# A nanobody against the ascorbate-specific EIIA component

The target was the ascorbate-specific EIIA component from Bacillota, part of the bacterial phosphotransferase system that couples carbohydrate uptake to phosphorylation. Its binding site combined loops, a short stretch of strand and neighboring helices. All structures and outcomes described here were computed predictions, and none came from an assay.

Target sequence: MKEVISINNIKVNVNVKDWREAIEAAGNILLQNGNIKKKYIDDMVKAVVSMGPYMVITPGFALAHAKPSSDVLENSVSLITLKNPVKFGSINDPVNVVLCIACVDNISHINVLKAVAEKLMIEEMIAKIALCQSVEEVYSLING

Starting nanobody: EVQLVESGGGLVQAGGSLRLSCVASGIDYILLTQAWYRQPPGNERDWVATIGLRSTQYADSVKGRFTVSRDNAKNTLYLQMNSLEPEDTATYYCWDYTTLIWGQGTLVTVSS

Residues were numbered sequentially along each chain, without an antibody numbering scheme. In the starting model, binder T33, A35, Y37, T50, W95 and Y97 gathered around target Y54. The binder's third complementarity-determining region (CDR3) ran along target H65, A66 and K67, while CDR1 reached the target helix bearing I110 and K114. Each variant was compared with the baseline, the best design up to that point.

## The CDR loops across the site

For I27E/Y97P, the model expected binding to fall sharply. Binder I27 had rested against target I110, and binder Y97 had touched target Y54, M55, I57 and H65 while hydrogen-bonding to L63 and H65. The variant could not be placed reliably. Proline lacks both an aromatic ring and a backbone NH, which offered a plausible explanation, but the new glutamate may also have contributed.

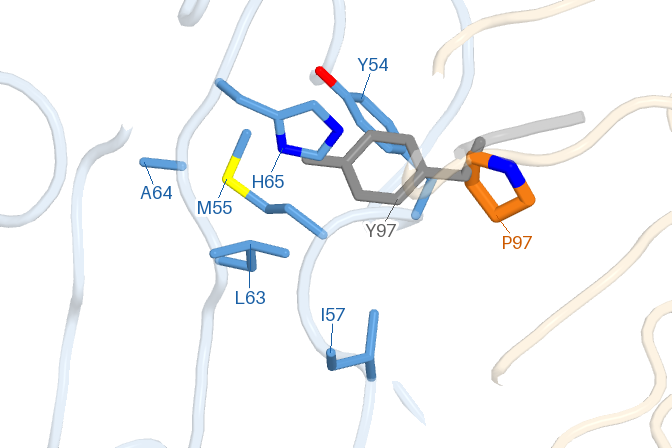
Binder Y97P is shown near target Y54, L63 and H65, with the old side chain gray, the new one orange and target residues blue. Only one of the repeated predictions is pictured each time, with dashes for its possible hydrogen bonds; the discussion ignores those that don't recur across predictions.

After L53V/R54V, predicted binding improved. In CDR2, binder V53 kept the leucine's contact with target M121 and added T58. Binder R54 had lacked a stable partner, whereas V54 lay against target P59. Compact nonpolar side chains apparently suited this target loop, though neither substitution was tested alone. Both were carried forward.

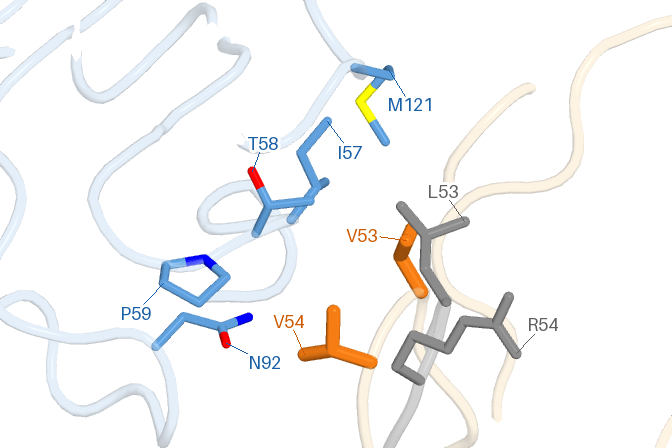
Binder L53V/R54V is shown with target T58, P59 and M121.

With S55N in place, the target was predicted to be engaged better than by the baseline. Binder S55 had only grazed target I91, and asparagine settled against it, probably because of its longer reach. N55 joined the baseline.

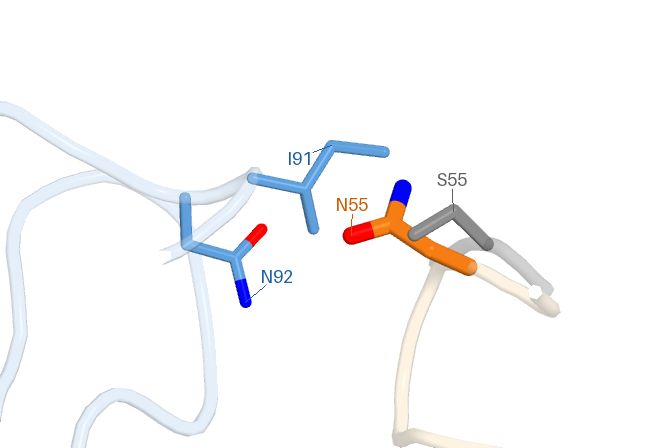
Binder S55N is shown beside target I91 and N92.

## Around target Y54 and H65

Computed against the baseline, T33A/Y97E was strongly negative for binding. Binder A33 lost the threonine's contact with target Y54, and E97 retained only Y54 among the tyrosine's partners. Binder A35 and T50 also lost contact with target Y54, and binder Y37 lost its hydrogen bond to it. A smaller side chain and a charge in largely nonpolar surroundings seemed together to unsettle the whole cluster.

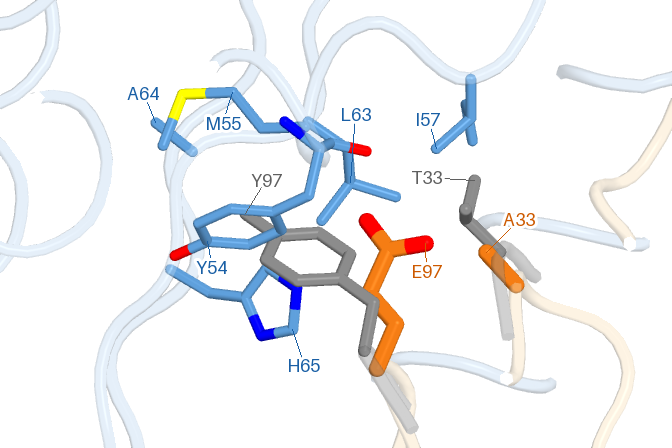
Binder T33A/Y97E is shown with target Y54, M55, I57 and H65.

With Q57N/Y97F, the modelled association seemed to deteriorate greatly. The shorter binder N57 scarcely reached target I91, where glutamine had packed. Binder F97 preserved the ring's contacts but, having no hydroxyl, lost the hydrogen bond to the backbone of target L63. Elsewhere, binder T98 gained target L113, and the salt bridge from binder D28 to target K114 disappeared. The hydroxyl may have mattered, although its effect could not be separated from that of Q57N.

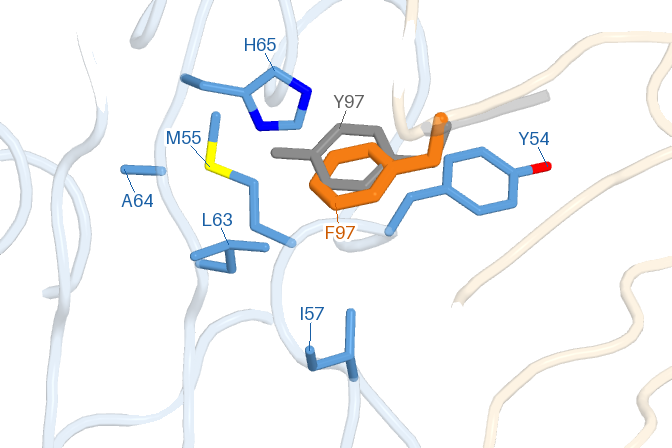
Binder Y97F is shown among target Y54, M55, L63 and H65.

Compared with the baseline, L32V/L100Y produced looser predicted binding. Binder residue 32 exchanged target I57 and M121 for L113. Binder Y100 kept the leucine's packing and reached target A47, but hydrogen-bonded to the backbone of target H65 in place of the earlier backbone bond to K67. Binder Y97 and T98 also gained bonds to H65, while binder N55 left target I91. The new contacts apparently did not repay the losses.

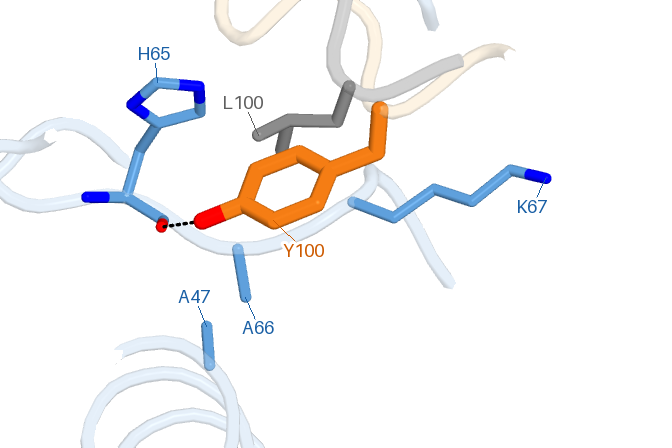
Binder L100Y is shown with target A47, H65, A66 and K67.

For T33V, the model expected binding to hold. Valine resembles threonine in shape, with a methyl replacing the hydroxyl, and it kept contact with target Y54 while adding I57. The extra contact brought no clear advantage, so the baseline retained T33.

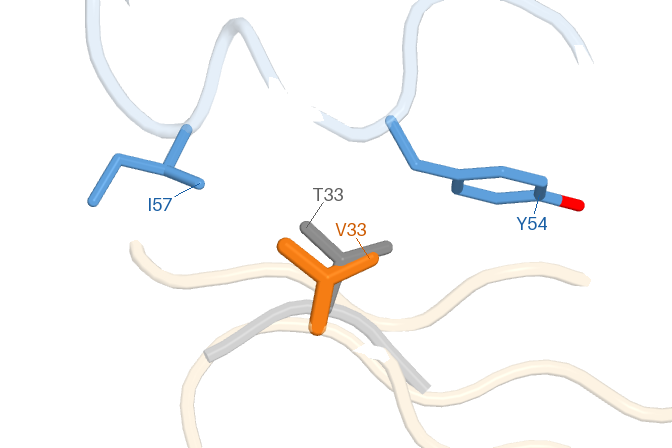
Binder T33V is shown beside target Y54 and I57.

After T33S/T50R, predicted binding was much reduced. Binder S33, lacking threonine's methyl group, only brushed target Y54 and I57. Binder R50 still lay against target Y54, as T50 had. Looser packing at position 33 or a bulky cation at position 50 could each have been responsible.

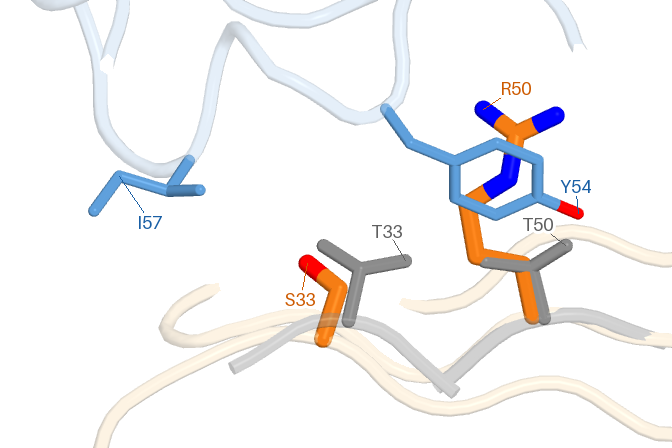
Binder T33S/T50R is shown with target Y54 and I57.

With D28W/L100W in place, the target was expected to be engaged far less well than by the baseline. Binder D28 had formed the salt bridge to target K114, and binder L100 had fitted against target H65, A66 and K67. No trustworthy arrangement of the complex emerged, so crowding by the tryptophans and loss of the charge pair remained only possible causes.

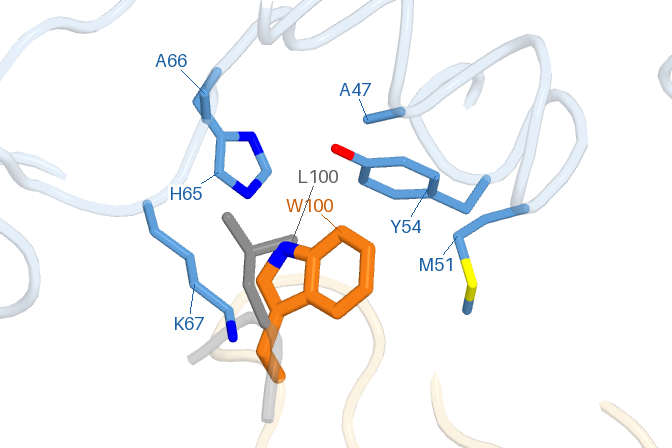
Binder L100W is shown near target H65, A66 and K67.

Computed against the baseline, Y97R/L100R was strongly negative for binding. The binder's tyrosine and leucine had both packed against target H65, and the model could not settle on a position for the variant. Two nearby positive charges were probably ill suited to this snug patch, especially beside target K67.

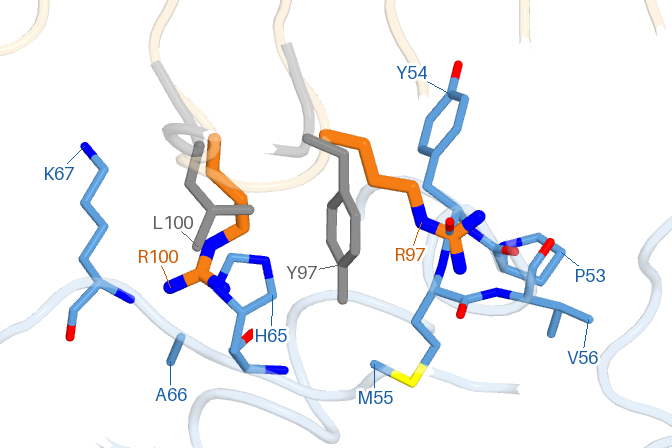
Binder Y97R/L100R, laid onto the earlier design's pose, is shown with target Y54, M55, H65 and K67.

## The target's I57 loop and I110 helix

With V53P/T99L, the modelled association seemed to improve. Binder P53 kept target T58 and M121 and added I57, while binder L99 packed against target I110, which threonine had only skimmed. CDR1 contacts shifted too: binder I30 gained target L113, binder T33 hydrogen-bonded to the backbone of target Y54, and binder I27 released I110. Proline may have steadied CDR2 while leucine supplied a better hydrophobic partner for the helix, but their contributions were not separated. Both entered the baseline.

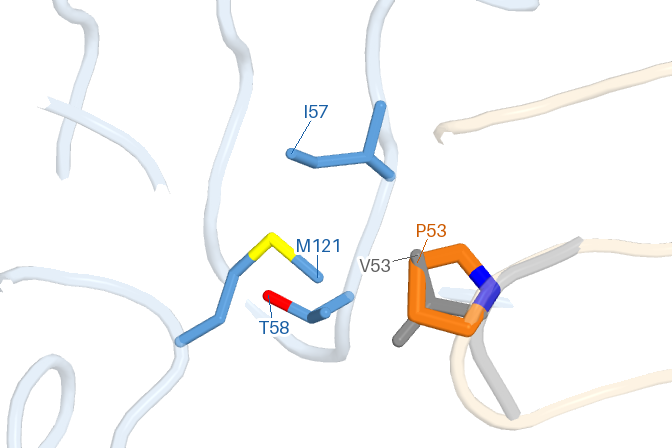
Binder V53P is shown with target I57, T58 and M121.

## CDR3 along target L63 to K67

Compared with this baseline, L100F produced looser predicted binding. Binder F100 still touched target H65, A66 and K67, but its backbone hydrogen bond to K67 was gone. Binder Y97 also lost a bond to the backbone of target H65, and binder Y37 stopped packing against target Y54. This single substitution suggested that the larger ring disturbed the alignment of its neighbors.

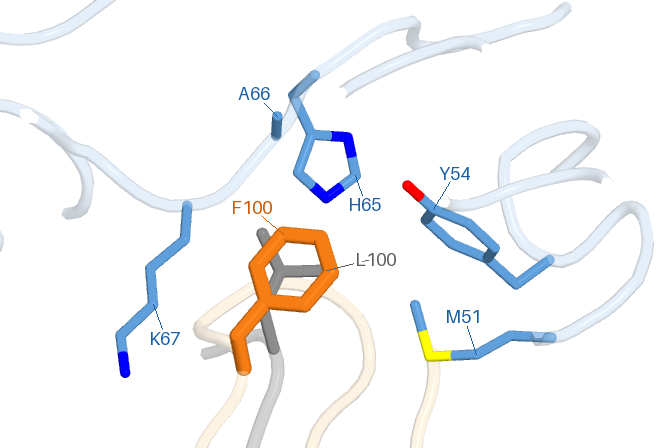
Binder L100F is shown with target Y54, H65, A66 and K67.

For Y97H/L100P, the model expected binding to fall. Binder H97 stayed against target Y54 and H65 but lost M55 and the tyrosine's bonds to the target backbone at L63 and H65. Binder P100 kept the backbone bond to target K67 without the leucine's packing. Gains elsewhere, with target N106, I110 and L113, apparently could not compensate.

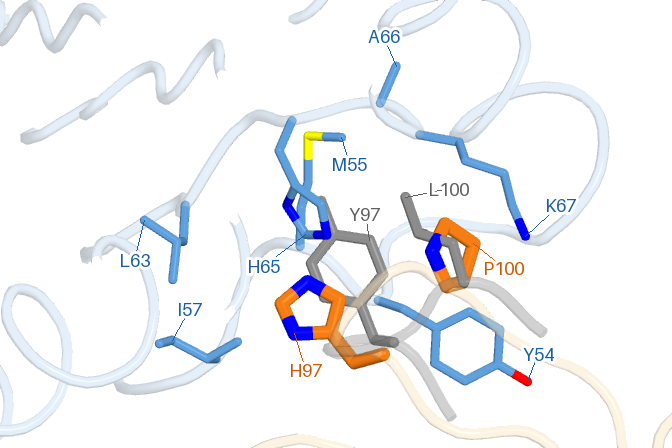
Binder Y97H/L100P is shown with target Y54, L63, H65 and K67.

After T50N/Y97L, predicted binding was greatly reduced. Binder N50 still met target Y54, and binder L97 kept the tyrosine's packing partners and its own backbone bond to target H65. The visible loss was the side chain's hydrogen bonding to the target backbone at L63 and H65. That alone did not explain the size of the drop, since the histidine variant had lost those bonds too.

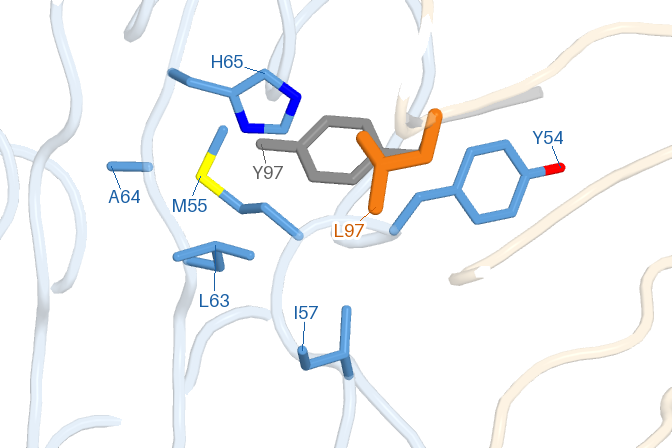
Binder Y97L is shown among target Y54, M55, L63 and H65.

With L32V/Y97V in place, the target was predicted to be engaged far worse than by the baseline. Binder V32 kept target M121 but lost I57, and binder V97 touched only target Y54. Binder T33 shifted from target Y54 to I57. Shortening both side chains probably left this region underfilled.

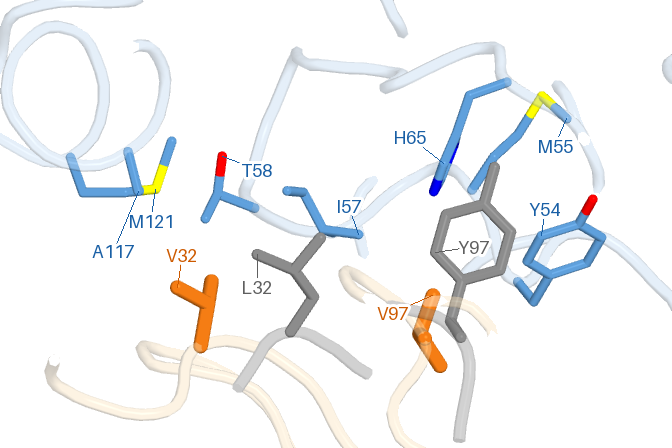
Binder L32V/Y97V is shown with target Y54, I57, H65 and M121.

Computed against the baseline, V54I/Y97T was negative for binding. Binder I54 kept target P59 but lost T58, which valine touched in this baseline. Binder T97 retained only its packing against target Y54 and its backbone bond to H65. Along the target helix, binder L32 and L99 gained contacts while I30 lost some. Losing the tyrosine was a likely cost, though the contacts did not show why this variant suffered less than the previous one.

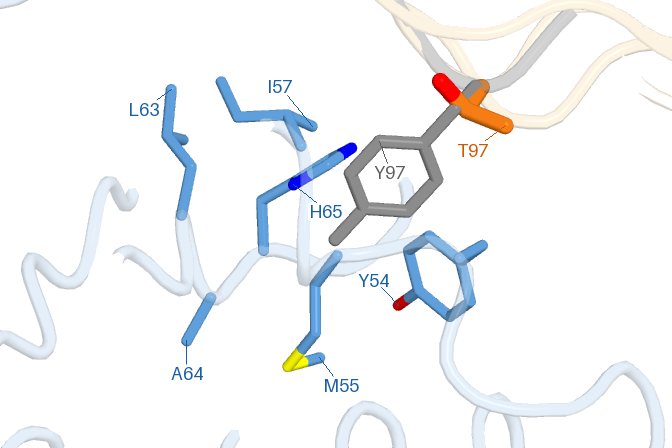
Binder Y97T is shown near target Y54, L63 and H65.

## What the target wanted from a binder

The best design carried L53P/R54V/S55N/T99L. It was predicted to bind far better than the starting nanobody, and its interface was modelled with confidence.

Final nanobody: EVQLVESGGGLVQAGGSLRLSCVASGIDYILLTQAWYRQPPGNERDWVATIGPVNTQYADSVKGRFTVSRDNAKNTLYLQMNSLEPEDTATYYCWDYTLLIWGQGTLVTVSS

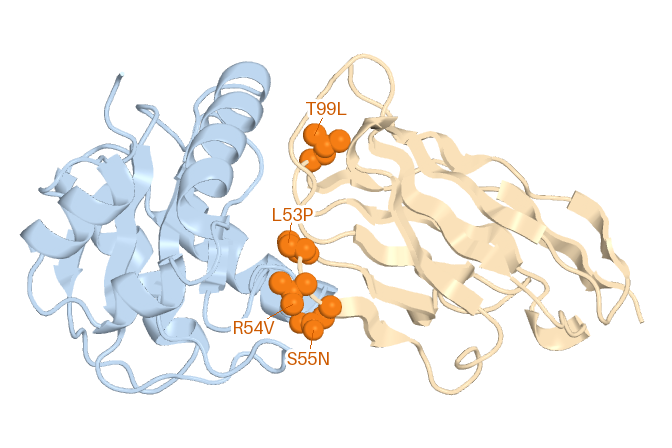
The whole final complex is shown with the target pale blue, the binder pale orange and side chains that differ from the start as orange spheres.

At the center, the predictions favored tyrosine at binder position 97, combining ring packing with hydrogen bonds to the target backbone. Every variant replacing it fared worse, although each carried a second substitution. They also favored leucine at position 100, which packed along target H65 to K67 while preserving a backbone bond. Position 33 accepted threonine or valine beside target Y54. Binder A35, Y37, W95 and W102 covered the target's M51 and Y54 patch but were never varied.

At the edges, the predictions favored compact nonpolar residues at binder positions 53 and 54, leucine at 99 against target I110, and asparagine at 55, which in the final model touched target I91 and hydrogen-bonded to N92. They disfavored phenylalanine at binder position 100 and, on the weaker evidence of paired substitutions, other large rings there, smaller side chains at 32 and 33, and new charges around target Y54 and H65.